Client: The target is an addiction module antitoxin from the Microgenomates group, and the binder is an antibody Fv.

Target sequence: MKLNISRSAQKDLDRIENEVVLRISTKIYQLPQNPYPAGSQKLGGNKGYRIRISKYRVIYTIDKAGKLITITKVGHRKEVYR

Starting design: VH: QVQLQQPGADLVRPGVSVKLSCKASGYTFTDSYMNWVKQRPGQGLEWIGMIDTGDGSTRLSQKFKDKATLTVDKSSSTAYMQLSSPTSEDSAVYYCARKEPGDPEFEYWGQGTLVTVSA VL: DIVLTQSPASLTVSLGQRATISCRASKSLYVYIFYFLEWYQQKPGQPPKLLIYRASKLASGIPARFSGSGSRTDFTLTINPVEADDVATYYCQQTLIPPYTFGGGTKLEIK

Structure prediction before any mutation:
Amino acid sequence: MKLNISRSAQKDLDRIENEVVLRISTKIYQLPQNPYPAGSQKLGGNKGYRIRISKYRVIYTIDKAGKLITITKVGHRKEVYR
Amino acid sequence: QVQLQQPGADLVRPGVSVKLSCKASGYTFTDSYMNWVKQRPGQGLEWIGMIDTGDGSTRLSQKFKDKATLTVDKSSSTAYMQLSSPTSEDSAVYYCARKEPGDPEFEYWGQGTLVTVSA
Amino acid sequence: DIVLTQSPASLTVSLGQRATISCRASKSLYVYIFYFLEWYQQKPGQPPKLLIYRASKLASGIPARFSGSGSRTDFTLTINPVEADDVATYYCQQTLIPPYTFGGGTKLEIK
Repeated sequence: MKLNISRSAQKDLDRIENEVVLRISTKIYQLPQNPYPAGSQKLGGNKGYRIRISKYRVIYTIDKAGKLITITKVGHRKEVYR
Repeated sequence: QVQLQQPGADLVRPGVSVKLSCKASGYTFTDSYMNWVKQRPGQGLEWIGMIDTGDGSTRLSQKFKDKATLTVDKSSSTAYMQLSSPTSEDSAVYYCARKEPGDPEFEYWGQGTLVTVSA
Repeated sequence: DIVLTQSPASLTVSLGQRATISCRASKSLYVYIFYFLEWYQQKPGQPPKLLIYRASKLASGIPARFSGSGSRTDFTLTINPVEADDVATYYCQQTLIPPYTFGGGTKLEIK
């Protein structure tokens, strides 16, 4: 599957400190090979999927027909629900 | 206002362990890593290590593995670095520093503690 | 450990001119979509001050006459135009692999 990091998610990642963003990015770039990693959770209302890395959460969608994963939001757990 | 308060100086006898403090105020202490940096007089910067102020886990440069111990006291919002068996090579300014959680364009540094190991 | 080699060790420029400082890494600092390279300014008796993070992004409150660029192993800090307040020592730091090493520094002076 292909990976797309949305403009909004890229801005989110630009705001995360380097130690954490490296760990988050490693998990993000593993999603094309494993779209449903251990600890992934489907979100209600077709809002996509969530994984946790430390105090941060990654929100992503899967377009199976287009073989595309899109990262839509990355943030601290208090901020990601907006 | 975010502040990292360090004592300005500490005069230390050779071989007598010293514990340097970095008191945080103006933010949630347990949200980030506290970094420690060494600078010898007239020399460059050297990364010592960091501590997760929430769970106390640490990473140290291998050079400092047996020299420095990083700890935190959450109740006083204070990070500590202990120097064991100080020598003249340990005479330096020691800084604590952290990034603003969720906002890497902000970074805060203490004013540094000048440690002098007398002969 | 990743070695950062800064050049020149010292630099003298006139007010209003461009200053260019180089940092070369012994390993690529580009991973995924990020450059793990920071730039700092330090004046005597003061702690370092963050100028540039992720090779090219301005830290808060830093004037736009500071800029960073580079690729994988070769990074540049540019000050244009140089002002009197820019007299300082400048350090690069890699933040990819612990220990998060610094370059040796570049001292900027104005003639």

How does the design sit on the target?

Consultant: All structures and binding changes here are computed by a prediction model, not measured. Numbering is sequential along each chain, and binder residues are marked VH or VL.

The Fv covers the target's Ile16–Glu17 loop and the helices on either side. VL Tyr32, Phe34 and Phe36 lie against a patch that includes target Leu13, Val21, Leu22 and Tyr29. VL Arg54 hydrogen-bonds to target Asn18 and the backbone of Leu13 and Ile16. CDR-H3 runs past target Arg15, while VH Tyr33, Met50 and Arg59 gather around target Glu19. Each round is compared with the template, the best design so far.

Client: What happens with VH K99R/P101E, in CDR-H3?

Consultant: The pair is predicted to be beneficial and enters the template. VH Arg99 only grazes target Glu17, as the lysine does. VH Pro101 has no steady contact, whereas the glutamate rests against target Tyr56, despite the nearby like charge of Glu17. VH Glu105 gains a salt bridge to target Arg15, and VH Pro104 leaves target Asp14. Removing a proline may let the loop settle differently, but neither swap is isolated.

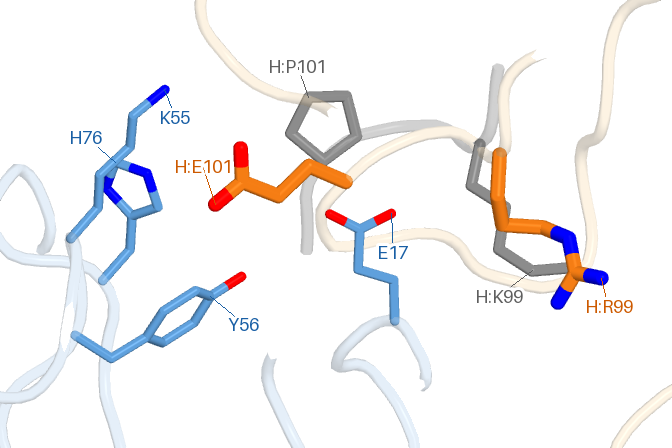
VH K99R/P101E near target Glu17, Lys55, Tyr56 and His76, with old side chains gray, new ones orange and target residues blue. Dashes in these pictures mark polar contacts in a single prediction; some don't hold up in repeat predictions, and the text doesn't count them.

Client: And VH D31S/Y33R/P104S?

Consultant: Predicted binding is stronger, so all three carry forward. In CDR-H1, VH Ser31 gives up the aspartate's salt bridge to target Lys55. VH Arg33 trades the tyrosine's hydrogen bond to target Arg23 for salt bridges with Glu17 and Glu19, though it sits near Arg23's positive charge. VH Ser104 keeps the proline's packing against target Arg15 and adds hydrogen bonds to the backbone of Arg15 and Ile16. Serine offers an amide hydrogen and a hydroxyl that proline lacks, although the gain belongs to the set.

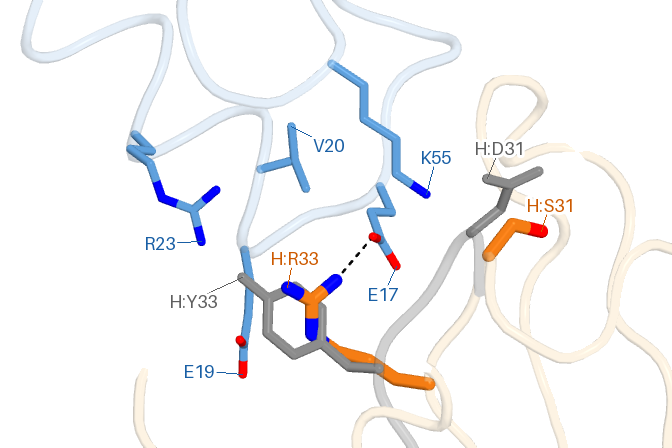
VH D31S/Y33R with target Glu17, Glu19, Arg23 and Lys55.

Client: What about VH D103Q with VL I33S/R54H?

Consultant: Predicted binding is far weaker, and the template stands. No reliable pose emerges, so only the old contacts can be described. VH Asp103 holds target Arg15 by a backbone hydrogen bond and a salt bridge, VL Ile33 is peripheral, and VL Arg54 bonds to target Leu13, Ile16 and Asn18. Histidine may be too short for that job, but any of the swaps could contribute.

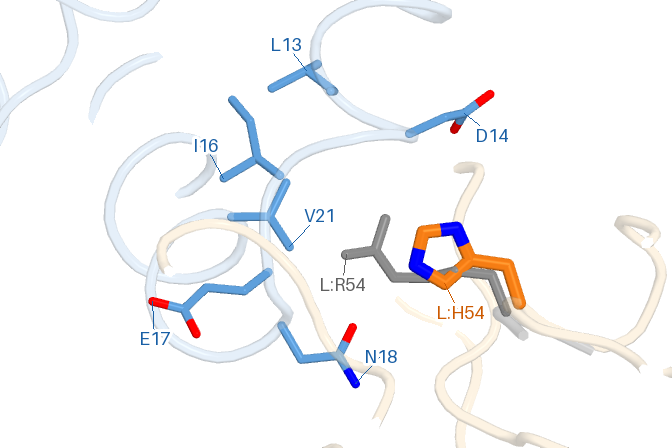
VL R54H laid onto the template's pose, with target Leu13, Ile16 and Asn18.

Client: How does VH G102N fare?

Consultant: It is predicted to be beneficial and joins the template. The glycine only brushes target Arg15 and Tyr56. VH Asn102 hydrogen-bonds to target Tyr56 and Glu79, lies against Tyr56 and His76, and bonds to Arg15 through its own backbone. VH Glu101 gains a backbone bond to target Glu17, while VH Asp103 loses its salt bridge. A small amide appears to suit this polar site.

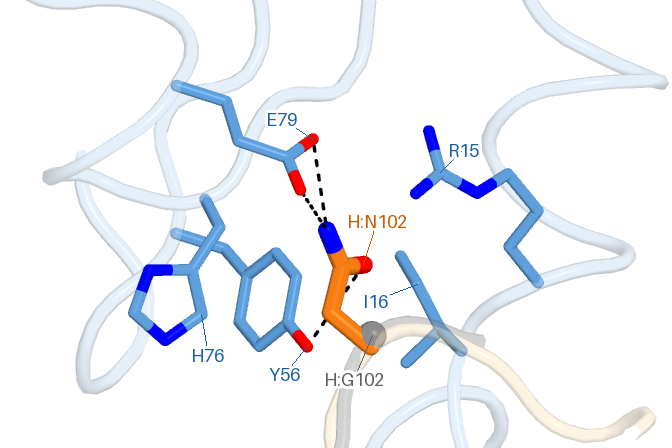
VH G102N with target Arg15, Tyr56, His76 and Glu79.

Client: What does VL F34R do in CDR-L1?

Consultant: It is predicted to be deleterious and is dropped. The phenylalanine packs against target Leu13 and Val21. Arginine keeps the Val21 contact and bonds to target Asn18 and the backbone of Leu13 and Ile16, the partners VL Arg54 already uses. VH Glu101 also loses its bond to target Glu17 and a salt bridge to Lys55. Crowding two positive charges here may cost more than the new bonds repay.

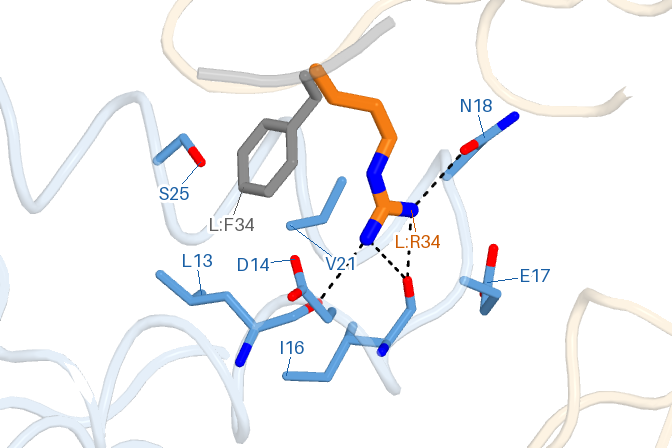
VL F34R with target Leu13, Ile16, Asn18 and Val21.

Client: And VL Y32F, in the same loop?

Consultant: Predicted binding is weaker, so tyrosine stays. It lies across target Leu22, Ser25, Thr26 and Tyr29 and hydrogen-bonds to Thr26. Phenylalanine keeps Ser25 but shifts to target Leu3, Ile5 and Ile28. The hydroxyl probably holds the ring in place along the helix.

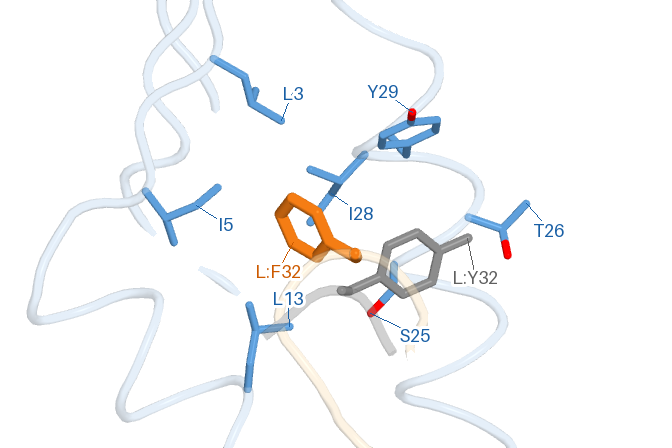
VL Y32F with target Leu3, Ile5, Ser25, Thr26, Ile28 and Tyr29.

Client: What comes of VL T95V/Y100R, in CDR-L3?

Consultant: The pair is predicted to be neutral, leaving the template unchanged. VL Val95 replaces threonine's hydrogen bond to target Asn18 with packing, and VL Arg100 loses tyrosine's bond to target Glu19. The backbone bond from VH Glu101 to target Glu17 also goes. These bonds seem dispensable in this setting.

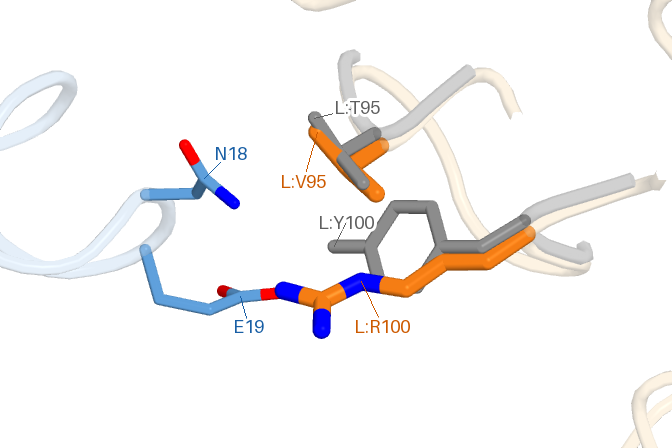
VL T95V/Y100R with target Asn18 and Glu19.

Client: How about VH R33L?

Consultant: Predicted binding is about the same, and the template keeps arginine. Leucine still rests against target Glu19, dropping both the salt bridge to Glu17 and the like charge beside Arg23. Those effects may cancel. Either way, a positive charge does not seem necessary here.

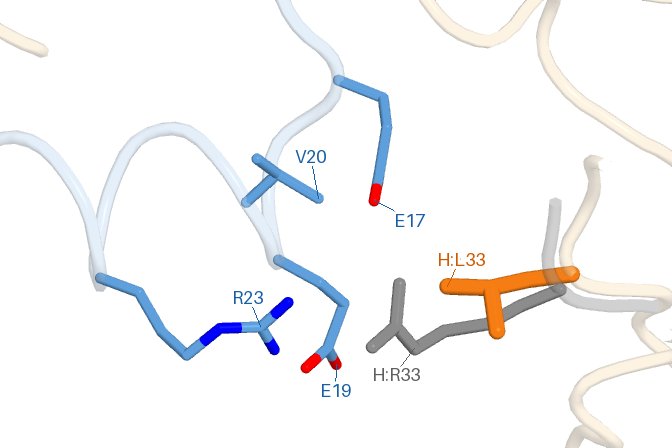
VH R33L with target Glu17, Glu19, Val20 and Arg23.

Client: What about VH E101W/S104H with VL V31I?

Consultant: The set is predicted to be strongly deleterious and is discarded. VH Trp101 loses glutamate's backbone bond to target Glu17 and its salt bridge to Lys55. VH His104 makes no lasting contact, where serine bonds to the target backbone from Arg15 to Glu17. VL Ile31 loosens valine's contact with target Leu22, and VH Asn102 stops packing against target Tyr56. The bulky rings may keep CDR-H3 from lying close, though the swaps are not separated.

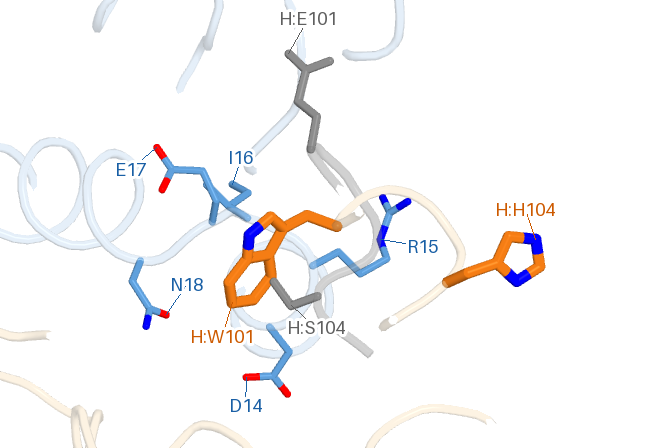
VH E101W/S104H with target Arg15, Ile16 and Glu17, the old binder laid onto the new pose.

Client: And VL F34L/R54H/Y100R?

Consultant: Predicted binding is much weaker, so none is kept. There is no dependable pose to inspect. In the template, VL Phe34 covers target Leu13 and Val21, VL Arg54 bonds around the target loop, and VL Tyr100 bonds to target Glu19. VL R54H now appears in two large losses, which makes it a suspect without isolating it.

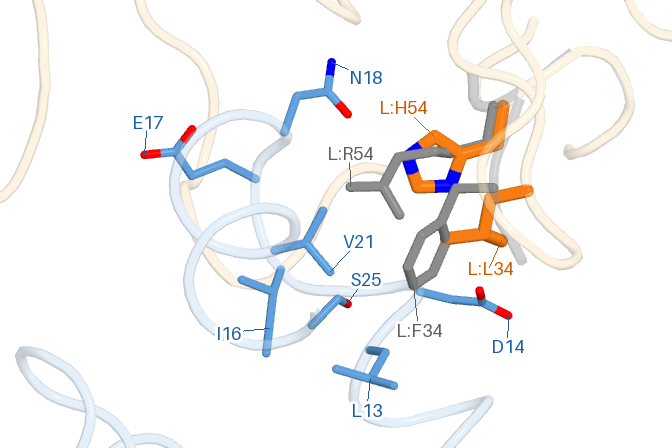
VL F34L/R54H laid onto the template's pose, with target Leu13, Ile16, Asn18 and Val21.

Client: What does VH M50L do in CDR-H2?

Consultant: This swap is predicted to be neutral and is not adopted. Methionine rests against target Glu19, while leucine hardly reaches it, and VH Arg33 loses its packing there too. Close packing around that glutamate seems to matter little.

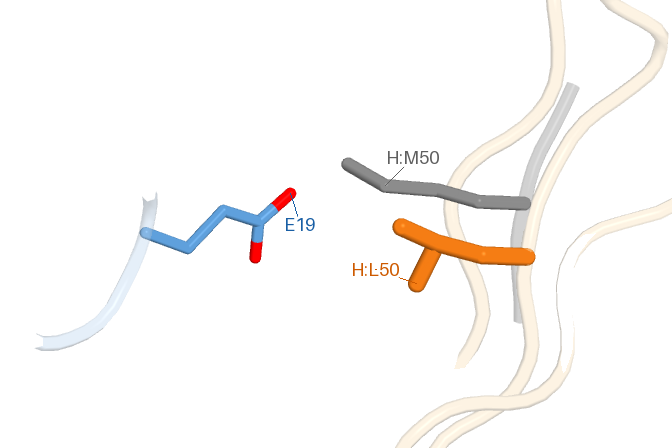
VH M50L with target Glu19.

Client: How does VL Y32E/Y53L/R54K turn out?

Consultant: Predicted binding is far weaker, and the template holds. VL Glu32 retains only target Tyr29 from the tyrosine's contacts. In the framework, VL Leu53 loses a faint touch on target Asp14. VL Lys54 still bonds to target Ile16 and Asn18, but takes the backbone of Asp14 in place of Leu13. CDR-H3 also loses links to target Lys55 and Ile16. Lost ring packing and lysine's smaller hydrogen-bonding group could both contribute.

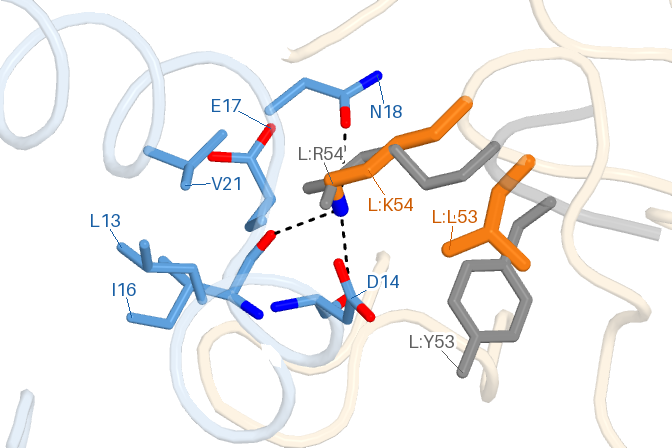
VL Y53L/R54K with target Leu13, Asp14, Ile16 and Asn18.

Client: What about VH N102Y with VL Y32L?

Consultant: Together they are predicted to be deleterious and are left out. VH Tyr102 packs against and bonds to target His76, but loses asparagine's bonds to Arg15, Tyr56 and Glu79. VL Leu32 leaves target Leu22 and Thr26 for Ile5 and Ile28, much as phenylalanine does. VH Asp103 regains its salt bridge and VL Ile33 adds packing, apparently without making up the difference.

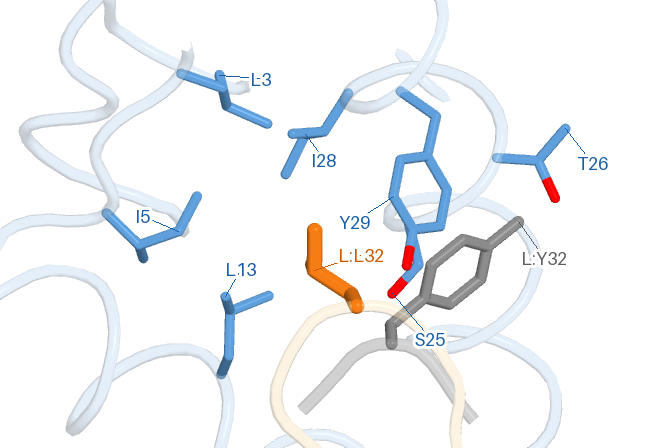
VL Y32L with target Ile5, Ser25, Thr26, Ile28 and Tyr29.

Client: And VH S31I?

Consultant: Predicted binding is essentially unchanged, so serine remains. Both side chains only skim target Lys55, as suits a position at the rim. Elsewhere, VH Asp103 gains a salt bridge to target Arg15, and VH Arg33 loses its packing against target Glu19.

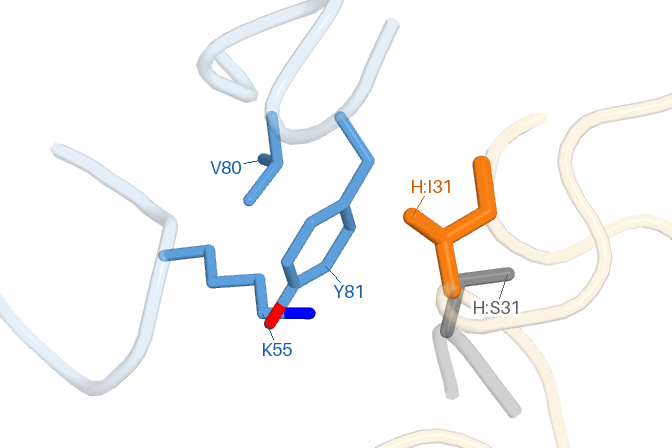
VH S31I with target Lys55, Val80 and Tyr81.

Client: What happens with VL R54A, in CDR-L2?

Consultant: It is predicted to be strongly deleterious, and arginine stays. The variant cannot be placed with confidence. Alanine's methyl group cannot replace the hydrogen bonds to target Asn18 and the backbone of Leu13 and Ile16. This single swap identifies VL Arg54 as a likely anchor, and its replacement may account for much of the loss in the rounds with histidine or lysine there.

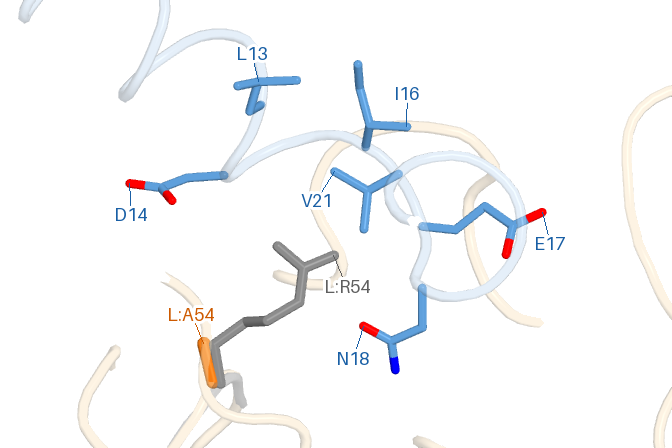
VL R54A laid onto the template's pose, with target Leu13, Ile16 and Asn18.

Client: How about VH D103N with VL F36V?

Consultant: Much weaker binding is predicted, and both are set aside. No trustworthy pose results. In the template, VH Asp103 bonds to target Arg15 through its backbone, which asparagine could in principle also do. VL Phe36 covers target Asn18, Val21 and Leu22, so valine may leave a gap, but the lost charge could matter too.

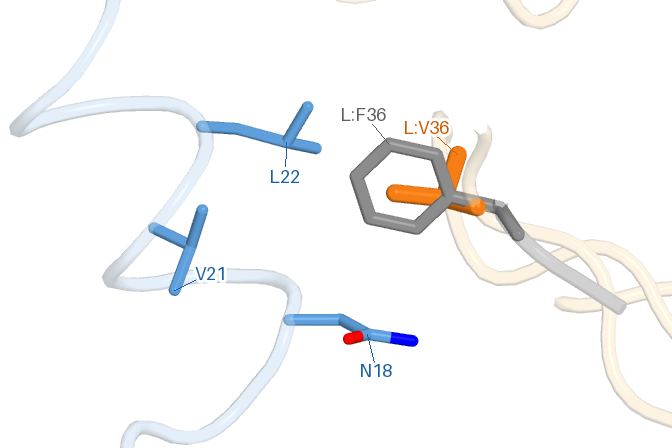
VL F36V with target Asn18, Val21 and Leu22.

Client: And VH N102Q with VL F34R/Y100R?

Consultant: The combination is predicted to be strongly deleterious and is not carried forward. VH Gln102, one carbon longer than asparagine, loses target Tyr56, His76 and Glu79 and only grazes Arg15. VL Arg34 again trades packing against target Leu13 for bonds to the partners of VL Arg54, and VL Arg100 loses target Glu19. VH Asp103 and Ser104 both lose their backbone pairing with target Arg15. The loss is larger than with VL F34R alone, perhaps because CDR-H3 is loosened further.

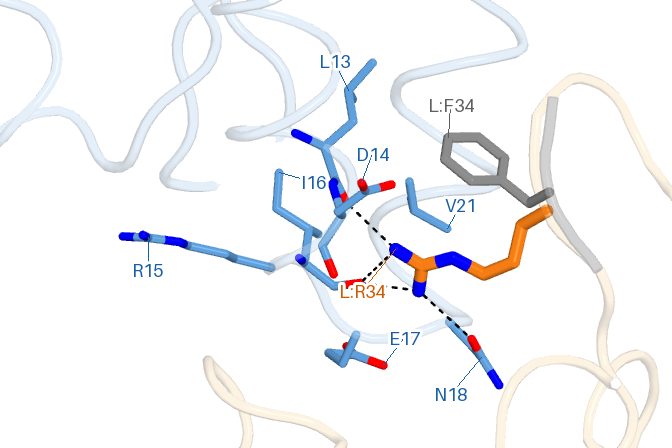
VL F34R with target Leu13, Arg15, Ile16, Asn18 and Val21.

Client: Which design is best overall?

Consultant: It is the template carrying VH D31S/Y33R/K99R/P101E/G102N/P104S, with VL unchanged. Its predicted binding is far stronger than the starting design's, although confidence in the modelled interface is only moderate.

Final design: VH: QVQLQQPGADLVRPGVSVKLSCKASGYTFTSSRMNWVKQRPGQGLEWIGMIDTGDGSTRLSQKFKDKATLTVDKSSSTAYMQLSSPTSEDSAVYYCARREENDSEFEYWGQGTLVTVSA VL: DIVLTQSPASLTVSLGQRATISCRASKSLYVYIFYFLEWYQQKPGQPPKLLIYRASKLASGIPARFSGSGSRTDFTLTINPVEADDVATYYCQQTLIPPYTFGGGTKLEIK

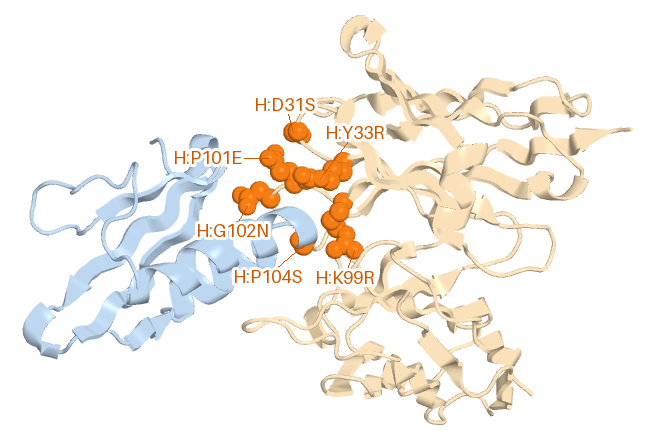
The whole final complex, with the target pale blue, the binder pale orange and side chains that differ from the start as orange spheres.

Client: What does this target want from a binder?

Consultant: The predictions favor arginine at VL 54, bonding to target Asn18 and the backbone of Leu13 and Ile16. Beside it they favor aromatic rings on the helical surface: tyrosine with its hydroxyl at VL 32, phenylalanine at VL 34 and, less certainly, phenylalanine at VL 36.

In CDR-H3 they favor polar residues that follow the target backbone from Arg15 to Glu17. Asparagine at VH 102 has the clearest support, reaching target Tyr56, His76 and Glu79. Support for VH Glu101, Asp103 and Ser104 comes only from grouped swaps. VH 31, 33 and 50, and VL 95 and 100 as a pair, tolerate some change.

The predictions argue against replacing VL Arg54, putting a second arginine next to it at VL 34, trimming the CDR-L1 aromatics or, on the evidence of combined swaps, adding bulk at VH 101, 102 and 104.